User: What is the target, and where does the binder sit?

Expert: It is a bacterial type-4 uracil-DNA glycosylase, an enzyme that removes uracil from DNA. The site is a mostly helical surface mixing charged and nonpolar side chains.

User: I start with a 93-residue minibinder.

Target: MSALLPGIPPAPQTQAEPFATPELSPEEKASALALLNEKYVIGCQKCPLAGTRRNTVFGEGDPNARLMFVGEGPGFTEDQTGRPFVGRAGQKLDEMIRAMGYARELVYICNVVKCRAFIVAGGKDRPPSPDEVSACMPYLERQIEIVRPRVMVTLGLSASLNLLGVKESMSRLRGNWRMWRGIPVMPTFHPSYILRNYTTETRRAVWDDLKQAKARLETPSPG

Starting binder: EMSLQEMLEELVRRFRFSEEDERELRRMFEEIMRFVERSGGRFTPRERERLRRMLFALADRLNAAARRRGRPSRENREFMGEFMFQMIDGLLP

Predicted complex (target, then binder):
């Protein structure tokens, strides 16, 4: 038990215990993801977003991916198509994945919530509420358990805080390794933030974060 | 500090690509640079998408060429990644 001083919060304990279940075979992972989506996510009614979404957005990519990206949730284009990260932010993400030396289809891309959260009166996207996240988070956790990536990258503050269970600024989170159920996590800025803050510093910072993820993926396994 | 052309030459030196891969990488690089020069750095949406596809094709060919040479050092992998980042970030608005 760590000693706590009054008025000073404890050090973050974001690491979860590793998964107790054995990793599925490569063939089983595709079926498990399809079952999760078809049985539980497509018709989900567990939070109010079900009433305003056009489509759920489960995630896509290689069921056996070594690298997984986790965003906040669907935007307008994603809601219309049912695919994650296919709008302007998604195009920026694709460019960054390519610069890392990977193809989009060889990674796994998903979000914390599977349904678009927006302000109906103005059509503006909003962050998902804590209740919406709580209802949807079990789907993300199961996706991670099935895929078992070697590295995850969280995109933006909302995704980072909700997955990691911490309360920190993006400036303290980004670029610093965290752990979730034994899997390394690299928080970085959301691609939409890059598009709104299009400076050399912002783009370099994101690239530096992704370089660390790339380097970790490419370190040889002992055997 | 290094120009994109100079970085390409350094990649060729570090990775010792096959003659076929070196020739093709240079051809693809030159095609991209001529496209950018001809457009003056401003692109219609169609031209931007074409440039994006050309850059993605170069990245794919570069990675394949590097894999044919075996496992590169960490330093060489980082240099290759930096080259592609600067190509994409520097040329694609």
């Amino acid at each position: 038990m760590s000693a706590l001083l009054p008025g000073i919060p404890p050090a973050p304990q974001t690491q979860a215990e590793p998964f107790a279940t054995p990793e599925l075979s490569p063939e089983e992972k595709a079926s498990a993801l399809a079952l999760l989506n078809e049985k539980y996510v497509i018709g989900c009614q567990k939070c109010p977003l079900a009433g305003t979404r056009r489509n759920t957005v489960f995630g896509e990519g290689d069921p056996n991916a070594r690298l997984m990206f986790v965003g906040e949730g669907p935007g307008f284009t994603e809601d219309q198509t049912g695919r994650p990260f296919v709008g302007r932010a998604g195009q920026k993400l694709d460019e960054m994945i390519r610069a890392m030396g990977y193809a989009r289809e060889l990674v796994y891309i998903c979000n914390v919530v599977k349904c678009r959260a927006f302000i109906v009166a103005g059509g503006k996207d909003r962050p998902p509420s804590p209740d919406e996240v709580s209802a949807c988070m079990p789907y993300l956790e199961r996706q991670i358990e099935i895929v078992r990536p070697r590295v995850m990258v969280t995109l933006g503050l909302s995704a980072s805080l909700n997955l990691l269970g911490v309360k920190e600024s993006m400036s303290r989170l980004r670029g610093n390794w965290r752990m979730w159920r034994g899997i390394p996590v690299m928080p970085t800025f959301h691609p939409s933030y890059i598009l709104r803050n299009y400076t050399t510093e912002t783009r370099r910072a994101v690239w530096d974060d992704l370089k660390q993820a790339k380097a970790r993926l490419e370190t040889p396994s002992p055997g | 500090e290094m120009s994109l052309q100079e970085m390409l030459e350094e990649l060729v030196r570090r990775f010792r690509f096959s003659e076929e891969d070196e020739r093709e990488l240079r051809r693809m690089f030159e095609e991209i640079m001529r496209f950018v020069e001809r457009s003056g750095g401003r692109f219609t949406p169609r031209e931007r998408e074409r440039l994006r596809r050309m850059l993605f094709a170069l990245a794919d060919r570069l990675n394949a060429a590097a894999r044919r040479r075996g496992r590169p050092s960490r330093e060489n992998r980082e240099f290759m990644g930096e080259f592609m980042f600067q190509m994409i970030d520097g040329l694609l608005p």

Expert: All structures and effects here are computed predictions of the interface, not measurements. Each round is compared with the parent, the best design so far.

User: Would you expect R71->E to loosen the binder's hold?

Expert: No, it is predicted to tighten it. Binder R71, in a loop, only grazes target P220, and glutamate makes no lasting contact, so the contacts don't explain the gain. E71 joins the parent.

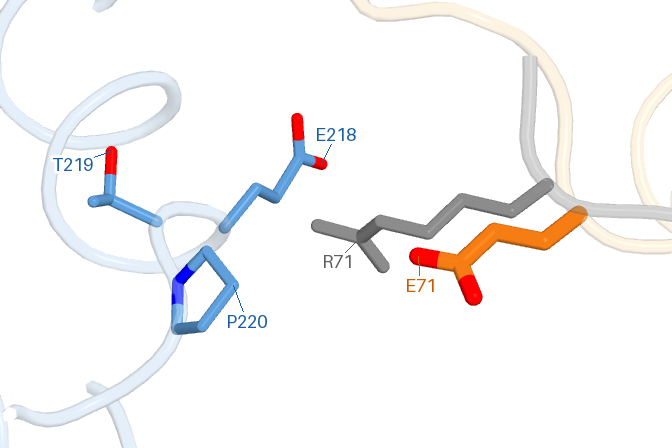
R71->E near target E218, T219 and P220, with the old side chain gray, the new one orange and target residues blue. In every panel, a dashed line is a polar contact in that particular model; some don't hold up in repeat predictions, and the text doesn't count them.

User: If F85->I were made, would binding suffer?

Expert: Yes, predicted binding suffers badly. F85, on binder helix 4, lies against target R204 and W207. With isoleucine, the binder has no reliable placement. A short, branched side chain probably cannot replace the ring's broad face.

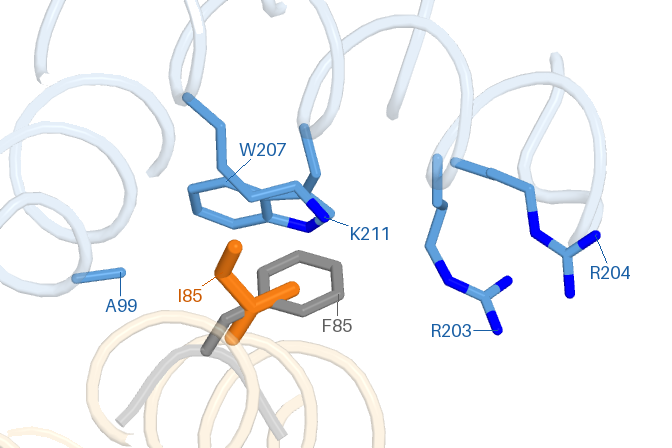
F85->I with target R203, R204 and W207.

User: Would the D89->Y variant be preferred over the parent?

Expert: No, the parent is predicted to bind far better. Binder D89, also on helix 4, forms a salt bridge with target R203. Tyrosine gives up that charge and adds a rigid ring that may not fit, though the binding mode is too uncertain to tell.

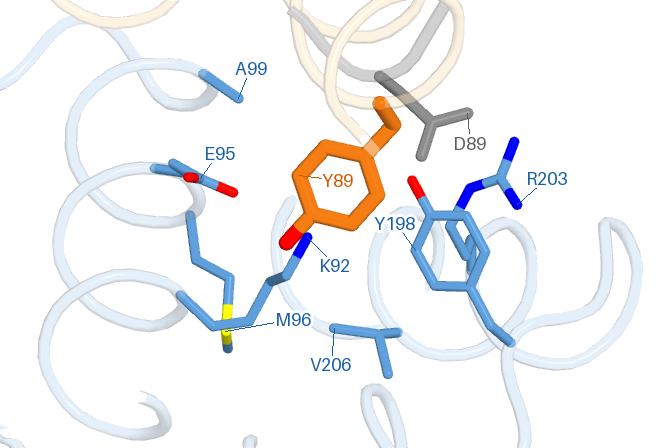
D89->Y among target E95, M96, Y198 and R203.

User: Say whether D89->K hurts or helps.

Expert: It hurts predicted binding greatly, and again no dependable complex emerges. Lysine puts a positive charge where aspartate paired with target R203, so repulsion is plausible.

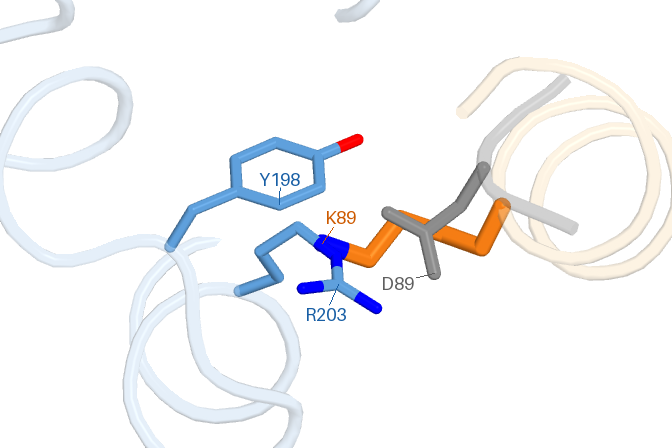
D89->K, laid onto the parent's pose, beside target Y198 and R203.

User: Does M84->R make a better or a worse binder?

Expert: A far better one, as modelled. M84, on binder helix 4, only brushes target A99. Arginine rests against A99 and G101 and hydrogen-bonds to the backbone of A99 and M100. Carbonyls at a helix's end often welcome such a donor, which seems to outweigh the like charge of nearby target K214. Binder R77 loses its packing with target E218, and binder E82 its salt bridge to target K211, but R84 is carried forward.

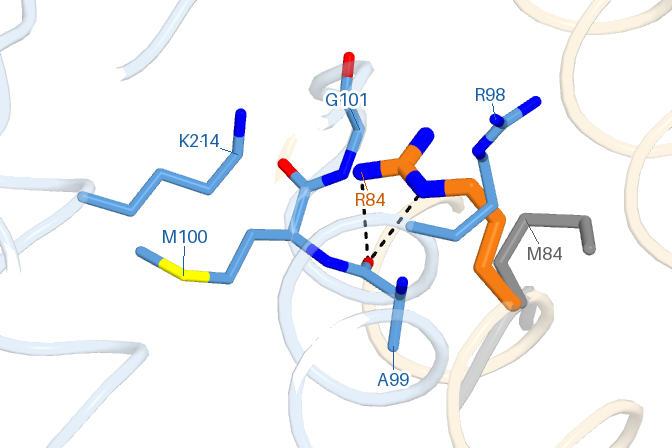
M84->R with target A99, M100, G101 and K214.

User: Would you expect F85->W to loosen the hold?

Expert: No, the predicted hold is about unchanged. Phenylalanine here contacts target R203, R204 and W207. Tryptophan trades R204 for A99, while binder E82 regains target K211. Another aromatic face appears to serve equally well, and the parent keeps F85.

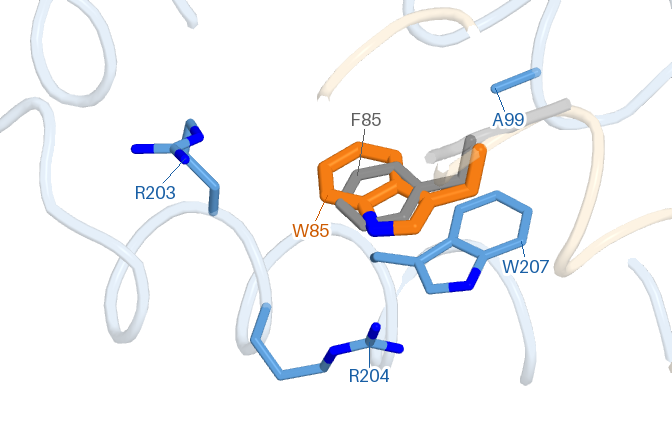
F85->W with target A99, R203, R204 and W207.

User: If D89->M were made, would binding suffer?

Expert: No, predicted binding improves. The salt bridge goes, but methionine nestles against target K92, E95 and M96, and its backbone hydrogen-bonds to target Y198 and R203. Binder P93 also settles against Y198, although binder A59, N63 and I88 lose contacts. A flexible, uncharged chain may fit where tyrosine and lysine could not, though those were tried in an earlier parent. M89 is kept.

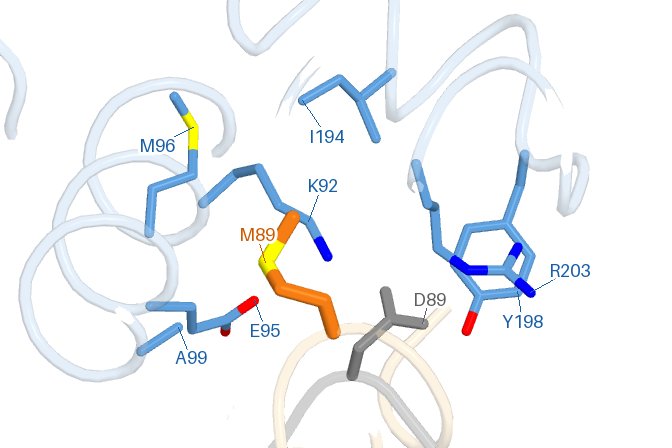
D89->M among target K92, E95, M96, Y198 and R203.

User: Would the R84->Q variant be preferred over the parent?

Expert: No, the parent is predicted to bind better. Glutamine merely skims target R98, A99 and G101, and is probably too short for arginine's backbone hydrogen bonds. Binder I88 regains target A99, without making up the loss.

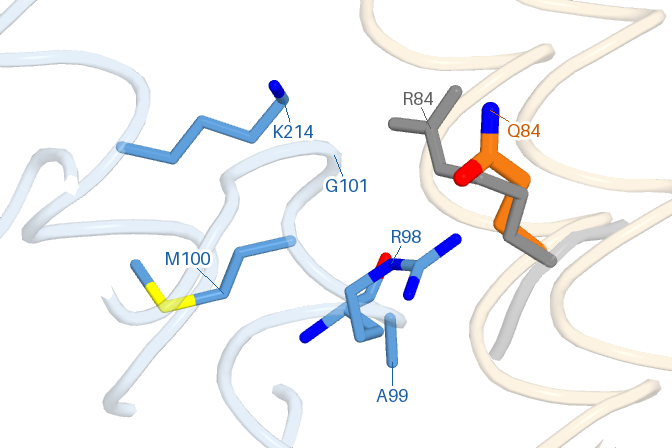
R84->Q near target R98, A99, M100 and G101.

User: Does G81->M hurt or help?

Expert: It hurts, by prediction. G81, on binder helix 4, has only glancing contact with target A99 and W207. Methionine reaches target W207, K211 and K214, yet the added contact doesn't pay. Perhaps its bulk crowds the helix or shields the lysines from water.

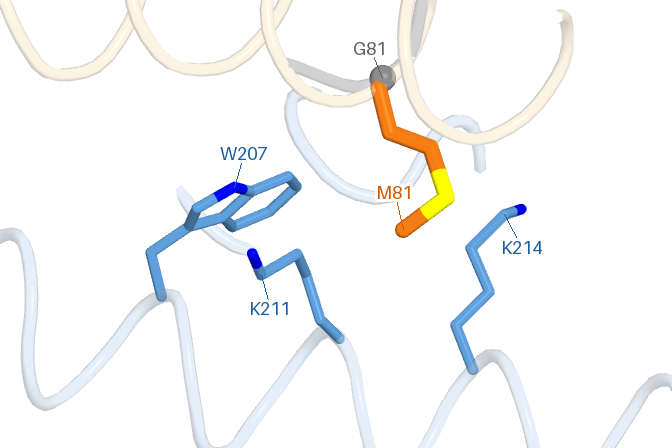
G81->M against target W207, K211 and K214.

User: Does F85->L make a better or a worse binder?

Expert: A much worse one, as computed. Leucine leaves target R203, R204 and W207 for A99, M100 and K211. Binder E82 switches its salt bridge from target R204 to K211, and binder R52 loses its bridge to target D94. Taken with isoleucine and tryptophan, this suggests the position needs an aromatic ring, not just a nonpolar group.

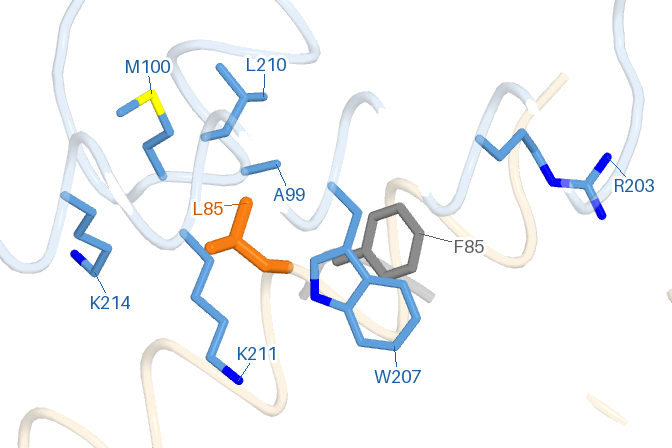
F85->L with target A99, M100, W207 and K211.

User: Would you expect Q86->E to loosen the hold?

Expert: No, the modelled hold stays about the same. Q86, on binder helix 4, hardly meets target R204, whereas glutamate forms a salt bridge with it. Binder E82 also gains one with target K211. Such pairs may only repay the cost of shedding water. The parent stands.

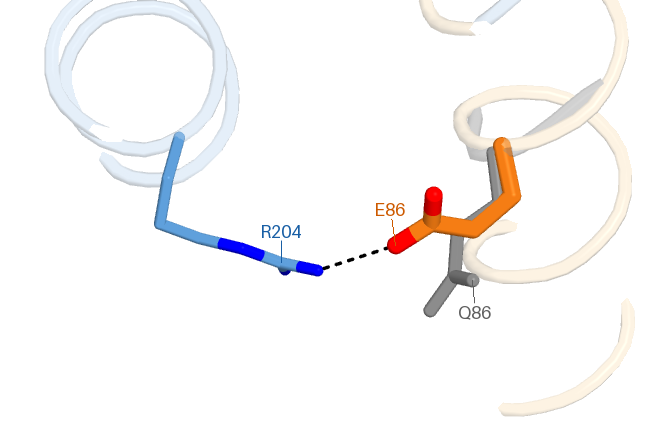
Q86->E beside target R204.

User: If R77->L were made, would binding suffer?

Expert: No, it is expected to hold steady. By now R77, on binder helix 4, has only faint contact with target E218, so leucine, with no persistent contact, apparently forfeits little. R77 stays.

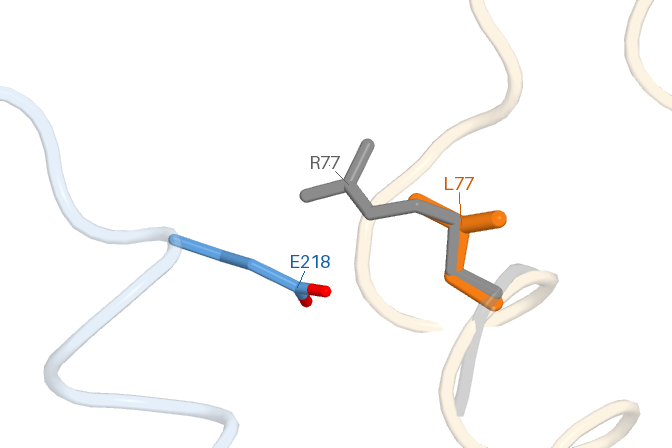
R77->L near target E218.

User: Would the D60->Y variant be preferred over the parent?

Expert: No, neither is predicted to bind better. D60, on binder helix 3, forms a salt bridge with target R98, and tyrosine finds no stable partner. Binder F56 loses its backbone hydrogen bond to R98, while binder A59 gains contact with it. The bridge looks dispensable, but D60 remains.

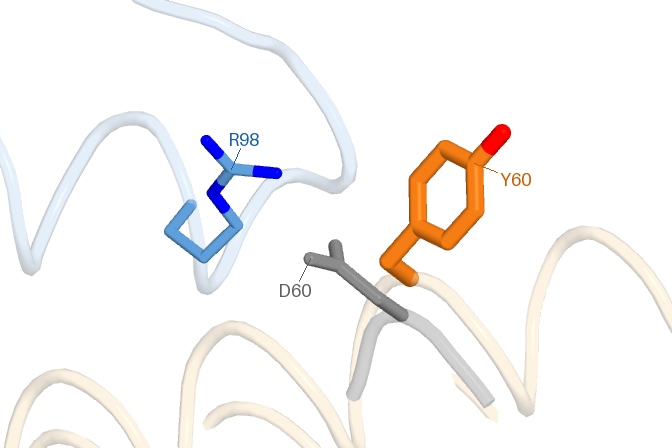
D60->Y near target R98.

User: Say whether F56->T hurts or helps.

Expert: It sharply hurts predicted binding. F56, on binder helix 3, lies across target E95 and R98. Threonine keeps only the R98 packing, without the backbone hydrogen bond, and binder R52 loses its salt bridges to target D94 and E95. The ring probably covers the nonpolar stems of the charged side chains and steadies the neighboring pairs.

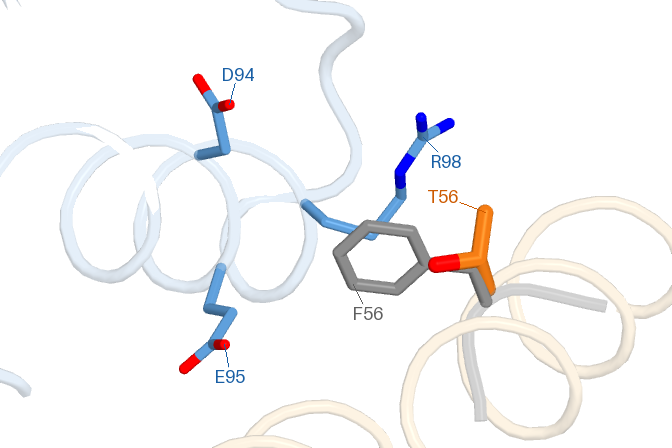
F56->T with target D94, E95 and R98.

User: Does R84->Y make a better or a worse binder?

Expert: A far worse one, as predicted. Tyrosine still touches target A99 and G101 but lacks the hydrogen bonds to the A99 and M100 backbone. Methionine and glutamine lack them too, which suggests they are the source of arginine's advantage.

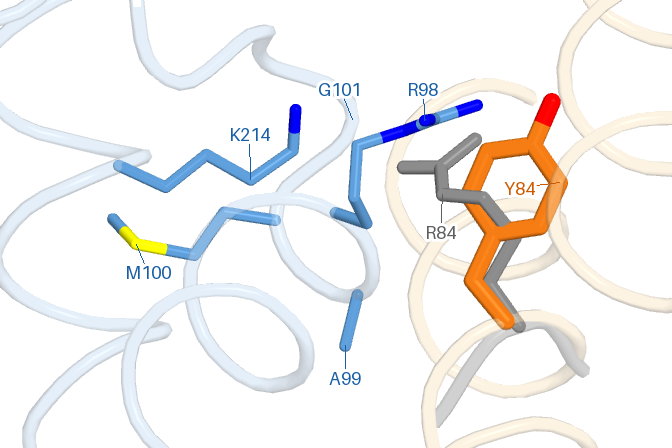
R84->Y with target A99, M100 and G101.

User: Which design is best overall?

Expert: R71->E/M84->R/D89->M, predicted to bind far better than the start, with a confidently modelled interface.

Final binder: EMSLQEMLEELVRRFRFSEEDERELRRMFEEIMRFVERSGGRFTPRERERLRRMLFALADRLNAAARRRGEPSRENREFMGEFRFQMIMGLLP

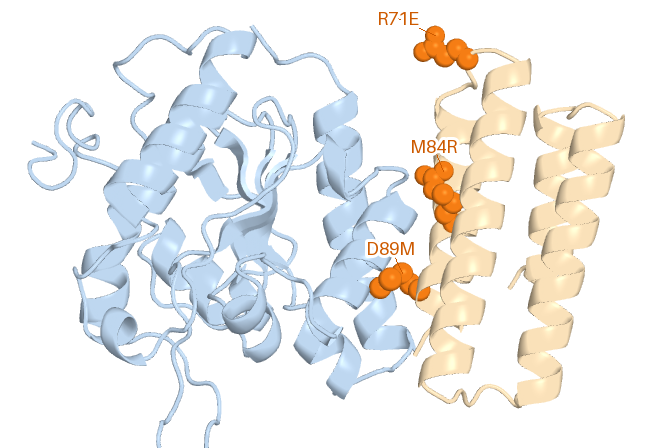
The final complex, target pale blue and binder pale orange, with side chains that differ from the start as orange spheres.

User: What does this target want from a binder?

Expert: The predictions favor an interface carried by binder positions 56, 84, 85 and 89. They favor phenylalanine at 56 across target E95 and R98, and arginine at 84 reaching the backbone of target A99 and M100. Position 85 does best with phenylalanine or tryptophan against target R203 and W207, and 89 with flexible methionine beside target M96. Binder R52 pairs with target D94 and E95, and binder E82 with target R204, though neither is mutated directly. Glutamate at 71 is favored for unclear reasons, while the mutations at 60, 77 and 86 matter little.

The predictions argue against threonine at 56, methionine at 81, glutamine or tyrosine at 84, leucine or isoleucine at 85, and lysine or tyrosine at 89.